Reshaping a minibinder for an MmcQ/YjbR family protein

The target is an MmcQ/YjbR family DNA-binding protein from Streptosporangiaceae.

Target sequence: MRSWNVSDFDRVRDIALELPEVEESVSWGTPSLKVRGRLFLRRHEDPELTVVKVSPEERKALTEARPEVFLVTPHYENHRYMLVRTAELAEEELRELVAEAWRLSAPQRLVKAFDEDAGADA

Starting binder sequence: SRKEVVSLIDYFQYYEELFQEGELTREQFRKLVRDLRRFEELVAGMPEEERERYRSPDEEAAALIRAYLRRQ

In silico complex, binder last:
Amino acid sequence: MRSWNVSDFDRVRDIALELPEVEESVSWGTPSLKVRGRLFLRRHEDPELTVVKVSPEERKALTEARPEVFLVTPHYENHRYMLVRTAELAEEELRELVAEAWRLSAPQRLVKAFDEDAGADA
Amino acid sequence: SRKEVVSLIDYFQYYEELFQEGELTREQFRKLVRDLRRFEELVAGMPEEERERYRSPDEEAAALIRAYLRRQ
Repeated sequence: MRSWNVSDFDRVRDIALELPEVEESVSWGTPSLKVRGRLFLRRHEDPELTVVKVSPEERKALTEARPEVFLVTPHYENHRYMLVRTAELAEEELRELVAEAWRLSAPQRLVKAFDEDAGADA
Repeated sequence: SRKEVVSLIDYFQYYEELFQEGELTREQFRKLVRDLRRFEELVAGMPEEERERYRSPDEEAAALIRAYLRRQ
């Protein structure tokens, strides 16, 4: 019998660790990922869910388009996070979501350097 | 309830974000203090075996309160 949800957050963690200066931590009692001390991903107390940093505009779009995957509670009106059923995402979708969460949390200089390297390779 | 406890933890996470950005207002700080008291009240009402899982969030929220007060 497999431990459900452990491998899913392992997938999230492995993707996040590919990004610059990402560190594993524990935040609020569950595993988390930070950049320069700033949280951008955390395993939620509900093991099916991941807490993901997100812009207000993207949160609105995602929660309206796929409310069974992207969730917000009524108490999160100005919250900079949403809840995600990451098992419902294809790897490409998950990578983009994680990268955007990282961009919202990382220092602007670090984000610029990362994006310029991607543009230089193009 | 357990849902309420989890919701309060999500608020603690948000207060930390605001604090790190220099955006945690005095009103939000007062709410953080009230939320921690409510959290502790709810946890105290749980079976002993469940309480341990909430010790780390309790300590982190208390530490955030102390960090805010040091900056004042």

Every structure and binding outcome here comes from computation rather than experiment.

The starting binder is our first reference. One variant puts glutamine in place of Ser7, methionine in place of Pro57 and isoleucine in place of Ala61. Ser7 grazes the target's His75, Pro57 rests on its Trp28 and Gly29, and Ala61 just reaches that tryptophan. Incorporating these mutations is predicted to reduce affinity. Met57 and Ile61 both lie against target Trp28, but the Gly29 contact is gone. Rigid proline may fit this loop better, though its effect is not isolated.

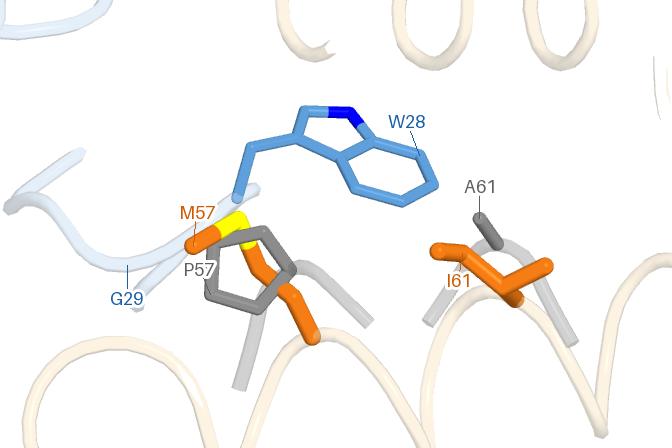
Methionine in place of Pro57 and isoleucine in place of Ala61 near target Trp28 and Gly29, with old side chains gray, new ones orange and target residues blue. Here and below, any dashes link polar atoms that lie close in one sampled model; the text follows the consensus of the predictions, so the two can differ.

Next come tyrosine in place of Phe12 and lysine in place of Glu60. Both original residues lean on target Trp28, and Glu60 also hydrogen-bonds to its backbone and touches neighboring Ser27. Against the reference, predicted binding is far weaker. No reliable bound arrangement emerges, so we can only suspect the added hydroxyl, the reversed charge or both.

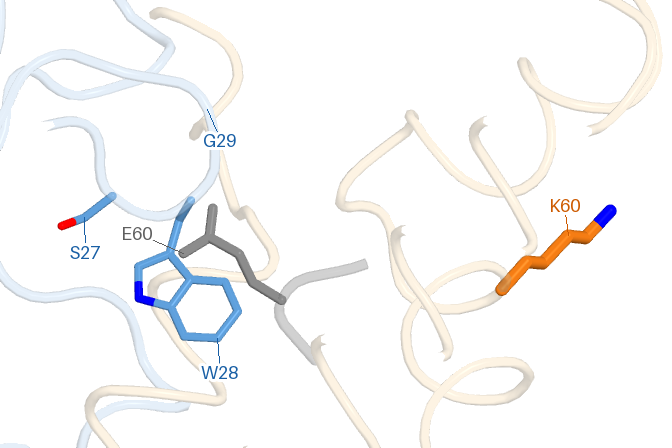
Lysine in place of Glu60, overlaid on the reference pose beside target Ser27, Trp28 and Gly29.

Now take lysine in place of Ile9 and aspartate in place of Glu16. Ile9 and Glu16 both contact target Trp28, the glutamate adding a hydrogen bond. What this variant does to predicted binding is reduce it sharply. The binder cannot be placed with confidence. Perhaps lysine suits the ring poorly, or the shorter acid cannot reach it.

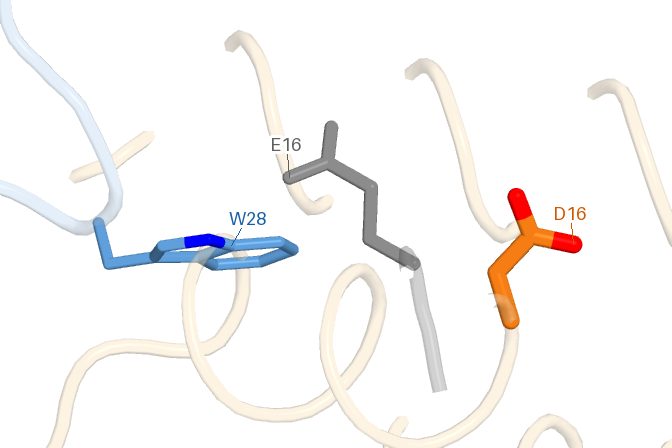
Aspartate in place of Glu16, overlaid on the reference pose beside target Trp28.

Another variant has leucine in place of Gln13 and methionine in place of Ala61. Gln13, on the binder's first helix, sits among target Trp28, Leu39 and Tyr81 and hydrogen-bonds to Arg42, while Ala61 skims the tryptophan. Following these mutations, the modelled complex is about equally stable, and the reference stays. Leu13 meets target Arg42 and Tyr81 without the hydrogen bond, and Met61 settles on Trp28. Losses and gains may cancel.

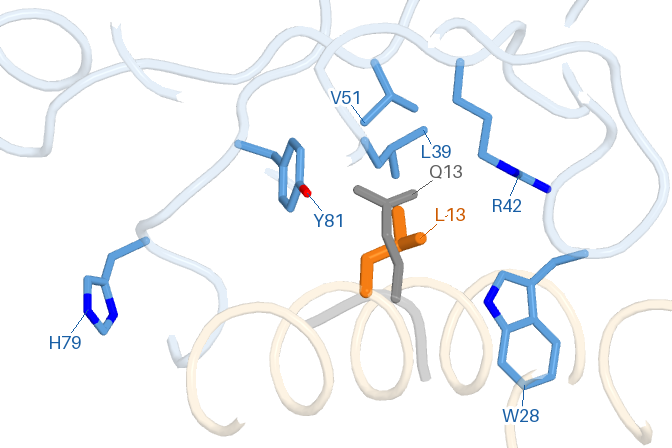
Leucine in place of Gln13 among target Trp28, Leu39, Arg42 and Tyr81.

Consider tyrosine in place of both Glu16 and Glu23. The former hydrogen-bonds to target Trp28, and the latter, in a binder loop, forms a salt bridge with target Arg80. The pair makes predicted binding far weaker. There is no dependable pose to inspect, but bulky neutral rings are plausibly poor substitutes for one or both acids.

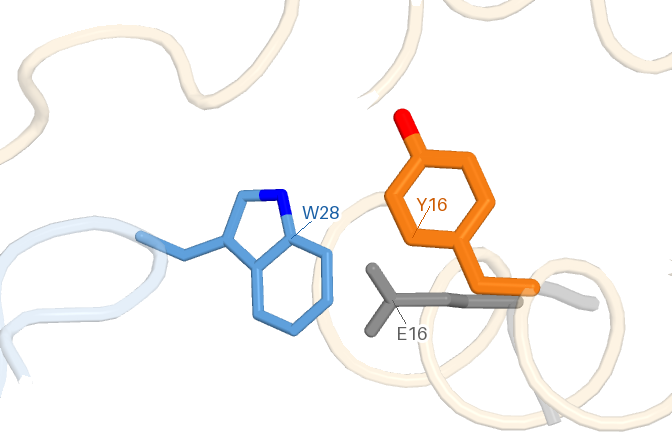
Tyrosine in place of Glu16 beside target Trp28.

The next variant carries asparagine in place of Val6, isoleucine in place of Glu17 and tryptophan in place of Glu21. Val6 touches target Glu45. Glu17 pairs with target Lys53 and Arg80 and hydrogen-bonds to Tyr81, while Glu21 pairs with target Arg38. Incorporating all three is expected to reduce affinity greatly. The binder's position becomes uncertain, possibly because two acids facing a positive patch are gone.

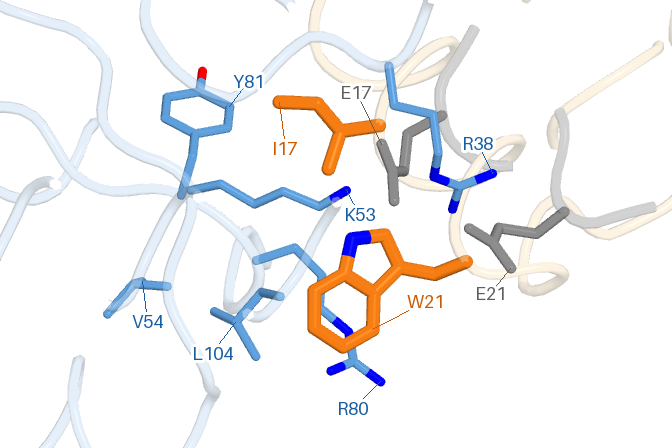
Isoleucine in place of Glu17 and tryptophan in place of Glu21 near target Arg38, Lys53, Arg80 and Tyr81.

Now we have alanine in place of Ile9, isoleucine in place of Tyr14 and phenylalanine in place of Ser56. Ile9 contacts target Trp28, Tyr14 lies on target Asn78 and His79 with a hydrogen bond to the Asn78 backbone, and Ser56 brushes target Gly29. Compared with the reference, computed binding is much weaker. Without a trustworthy pose, lost contacts cannot be told apart from crowding by the new ring.

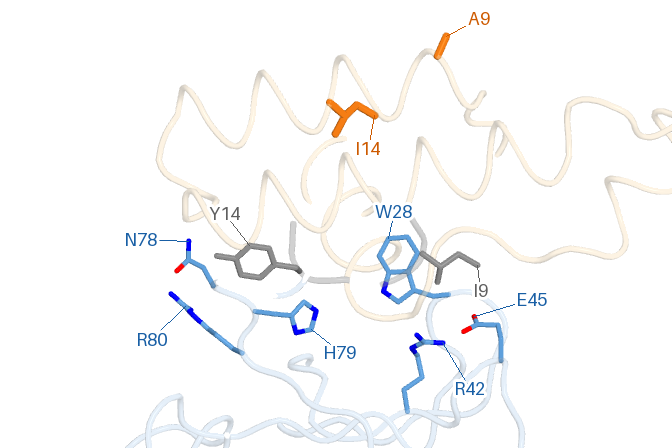
Isoleucine in place of Tyr14 and alanine in place of Ile9, overlaid on the reference pose near target Trp28, Asn78 and His79.

Take glutamate in place of Leu18 and valine in place of Glu60. Leu18 hardly reaches target Arg80, whereas Glu60 lies on target Ser27 and Trp28 and bonds to the latter's backbone. The predicted effect on binding is a large reduction. No convincing complex forms in the model. Valine's side chain cannot make that hydrogen bond, and both variants lacking Glu60 fare badly, although neither changes it alone.

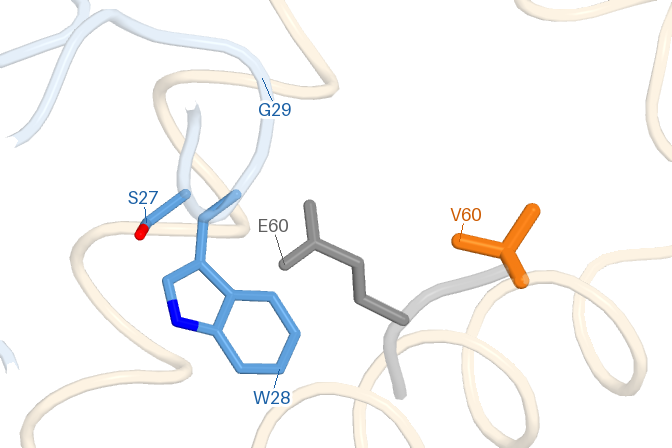
Valine in place of Glu60, overlaid on the reference pose beside target Ser27, Trp28 and Gly29.

A single mutation puts methionine in place of Asp10, a first-helix residue that only grazes target His79. Following this mutation, the modelled complex is more stable. Met10 nestles against target Val51 and Thr73. Binder Glu17 also gains packing against target Tyr81, while binder Tyr14 loses its contact with His79. A flexible nonpolar chain probably suits this uncharged patch better than a short acid, which is costly to bury. This variant becomes the reference.

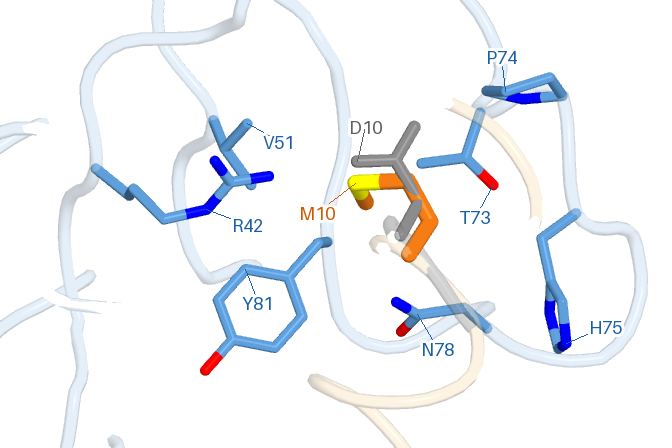
Methionine in place of Asp10 near target Val51 and Thr73.

On that background come methionine in place of Gln13, tryptophan in place of Tyr14 and arginine in place of Glu16. Gln13 contacts target Trp28, Leu39, Arg42 and Tyr81, Tyr14 touches target Asn78, and Glu16 bonds to target Trp28. Together the mutations make predicted binding weaker. Met13 lies against target Trp28, Arg42 and Tyr81, Trp14 against target Glu77 and Asn78, and Arg16 against target Trp28. The hydrogen bonds from positions 13 and 16 vanish, which may contribute, but the three effects are entangled.

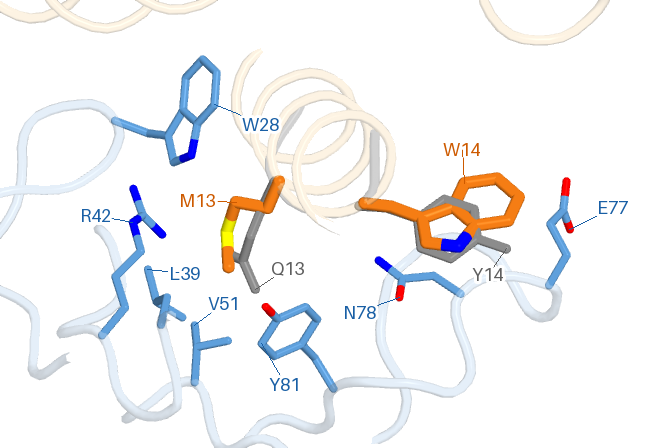
Methionine in place of Gln13 and tryptophan in place of Tyr14 near target Trp28, Arg42, Glu77, Asn78 and Tyr81.

Next is isoleucine in place of Val6, which rests against target Glu45. Incorporating it is predicted to leave affinity about the same. Ile6 touches the same residue, so the extra carbon apparently finds nothing useful, and valine stays.

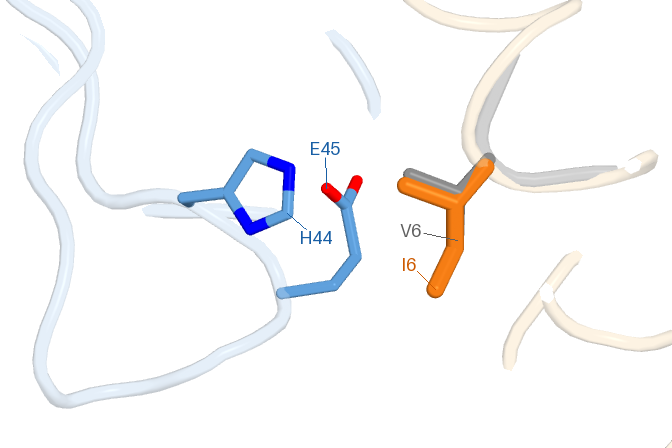
Isoleucine in place of Val6 beside target His44 and Glu45.

Another variant combines methionine in place of Gln13 with aspartate in place of Glu21. Gln13 touches target Trp28, Leu39 and Tyr81 and bonds to Arg42, and in this reference Glu21 pairs with target Arg80. Against the reference, predicted binding is stronger. Met13 contacts target Trp28, Arg42, Val51 and Tyr81, Asp21 bridges both Arg38 and Arg80 of the target, and binder Tyr14 gains contact with Arg80. Extended nonpolar packing, better charge pairing or both could be responsible. Both mutations join Met10 in the reference.

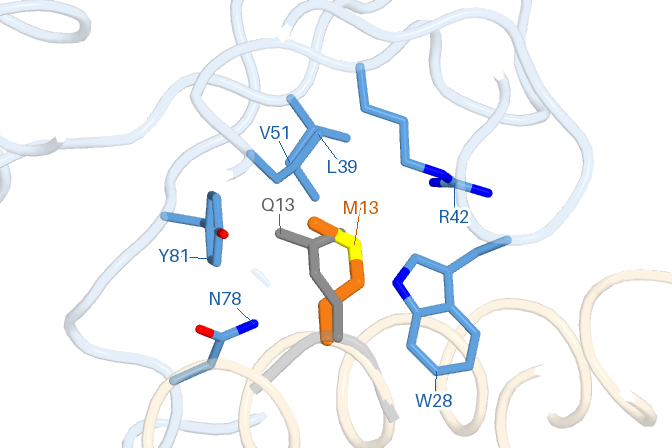
Methionine in place of Gln13 among target Trp28, Arg42, Val51 and Tyr81.

On the binder's second helix, consider leucine in place of Gln28, which has no lasting contact with the target. What this does to predicted binding is essentially nothing. The leucine also stays clear of the interface. Elsewhere, binder Met10 reaches target Leu83 and binder Glu17 pairs with target Arg38, without evident benefit. The reference is unchanged.

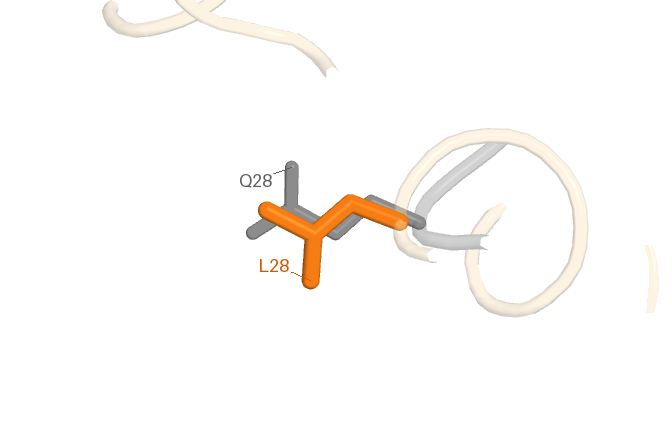
Leucine in place of binder Gln28, with no target residue near enough to draw.

Now put lysine in place of Phe12, whose ring lies against target Trp28. Following this mutation, the modelled complex is far less stable. Lys12 still touches the tryptophan, so contact alone is not enough. An aromatic ring probably offers a broad nonpolar surface that a flexible, charged chain cannot match.

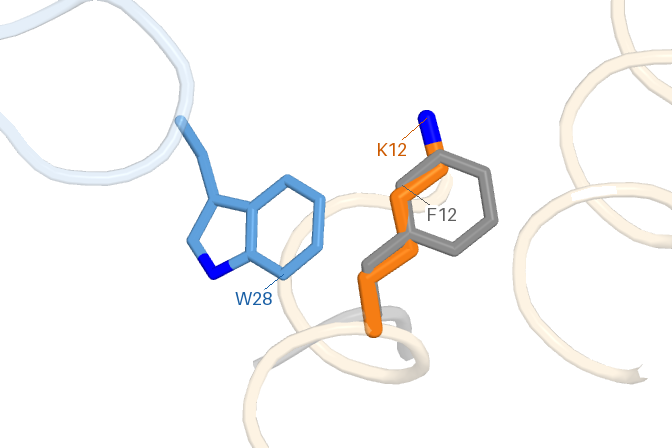
Lysine in place of Phe12 beside target Trp28.

The next variant has lysine in place of Ile9, isoleucine in place of Met13 and threonine in place of Ser56. Ile9 touches target Trp28, Met13 spans target Trp28, Arg42, Val51 and Tyr81, and Ser56 skims target Gly29. These mutations make computed binding weaker. Lys9 bonds to the target's Trp28 backbone and pairs with its Glu45, but sits near its positive Arg42. Ile13 gains target Leu39 while losing Trp28 and Val51. Binder Thr56 and Ala61 now rest on the tryptophan, but Glu16 no longer does. Repulsion and lost packing may outweigh the gains.

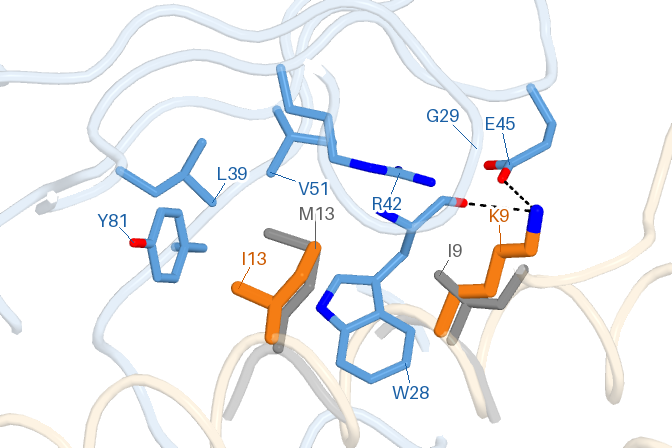
Isoleucine in place of Met13 and lysine in place of Ile9 near target Trp28, Arg42, Glu45 and Val51.

Take glutamate in place of Ser7 and aspartate in place of Glu17. Ser7 grazes target Pro74, while Glu17 bridges target Lys53 and Arg80 and bonds to Tyr81. Incorporating the pair is expected to make little difference to affinity, and neither is kept. Glu7 remains peripheral and Asp17 preserves the glutamate's contacts, suggesting that position 17 tolerates a shorter side chain.

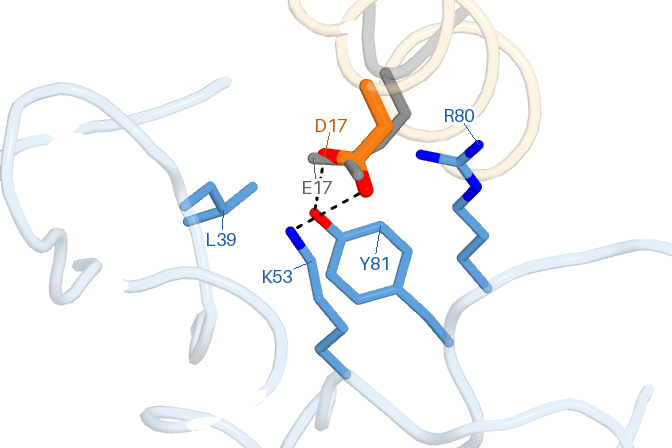
Aspartate in place of Glu17 near target Lys53, Arg80 and Tyr81.

Consider glutamate back in place of Asp21, with alanine in place of Pro57. Asp21 pairs with target Arg38 and Arg80, and Pro57 covers target Trp28 and Gly29. Against the reference, predicted binding is roughly equivalent, so the reference stands. Of those target partners, Glu21 keeps only Arg80 and Ala57 only Trp28. The contacts do not explain why this costs so little, but the result hints that Met13 matters more than Asp21 in their joint gain.

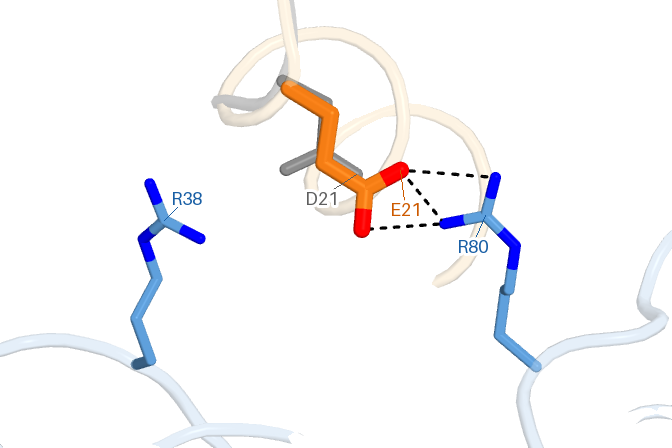
Glutamate in place of Asp21 near target Arg38 and Arg80.

Another variant brings asparagine in place of Tyr14, serine in place of Glu17 and leucine in place of binder Gln28. Tyr14 rests on target Asn78 and Arg80, Glu17 engages target Lys53, Arg80 and Tyr81, and Gln28 lies off the interface. What this variant does to predicted binding is improve it. Asn14 touches target His79 and hydrogen-bonds to the Arg80 backbone. Ser17 gives up the salt bridges, but hydrogen-bonds with target Arg80 and stays against Tyr81. Binder Leu18 now lies on target Arg80, and binder Met10 on target Leu83. Smaller polar residues may let the helix sit closer to this target loop. Since the leucine mutation does little alone, the gain probably comes from position 14, 17 or both. All three mutations are kept.

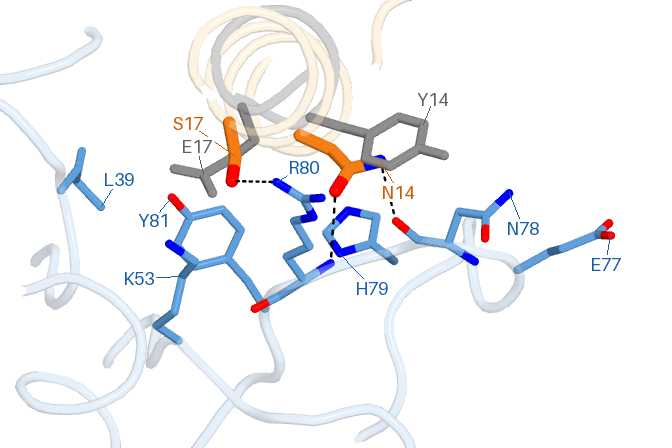
Serine in place of Glu17 and asparagine in place of Tyr14 near target Lys53, His79, Arg80 and Tyr81.

This variant is the best design overall, with predicted binding far better than at the start. It carries Met10, Met13, Asn14, Ser17, Asp21 and Leu28.

Final binder sequence: SRKEVVSLIMYFMNYESLFQDGELTRELFRKLVRDLRRFEELVAGMPEEERERYRSPDEEAAALIRAYLRRQ

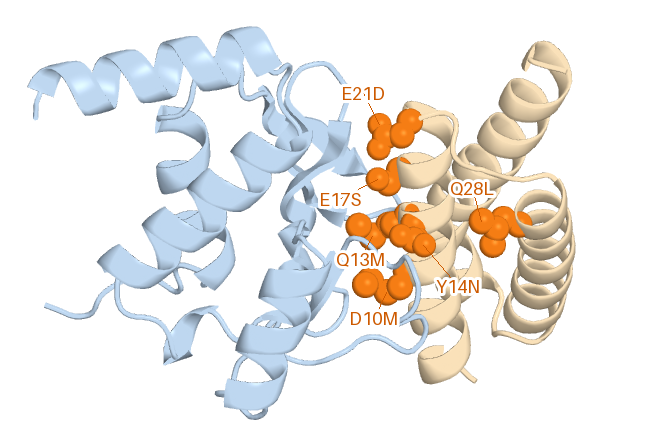
The final complex, with the target pale blue, the binder pale orange and side chains that differ from the start as orange spheres.

The predictions favor a binder that surrounds the target's Trp28, using Ile9, Phe12 and Glu16 from its first helix and Pro57 and Glu60 from its third. The case for an aromatic ring at position 12 is the most direct, while support for a nonpolar residue at 9 and hydrogen-bonding glutamates at 16 and 60 comes from combined mutations. Nearby, the predictions favor flexible nonpolar chains reaching target Val51: methionine at binder position 10, which helps on its own, and probably at 13.

Around target Arg80 and Arg38, they favor small hydrogen-bonding residues at binder positions 14 and 17, taken together, with acids retained at 21 and 23. The mutations tried at binder positions 6, 7 and 28 show no clear benefit. The changes to avoid, on these predictions, are positive charges beside target Trp28 and the replacement of several interface acids at once with bulky neutral side chains.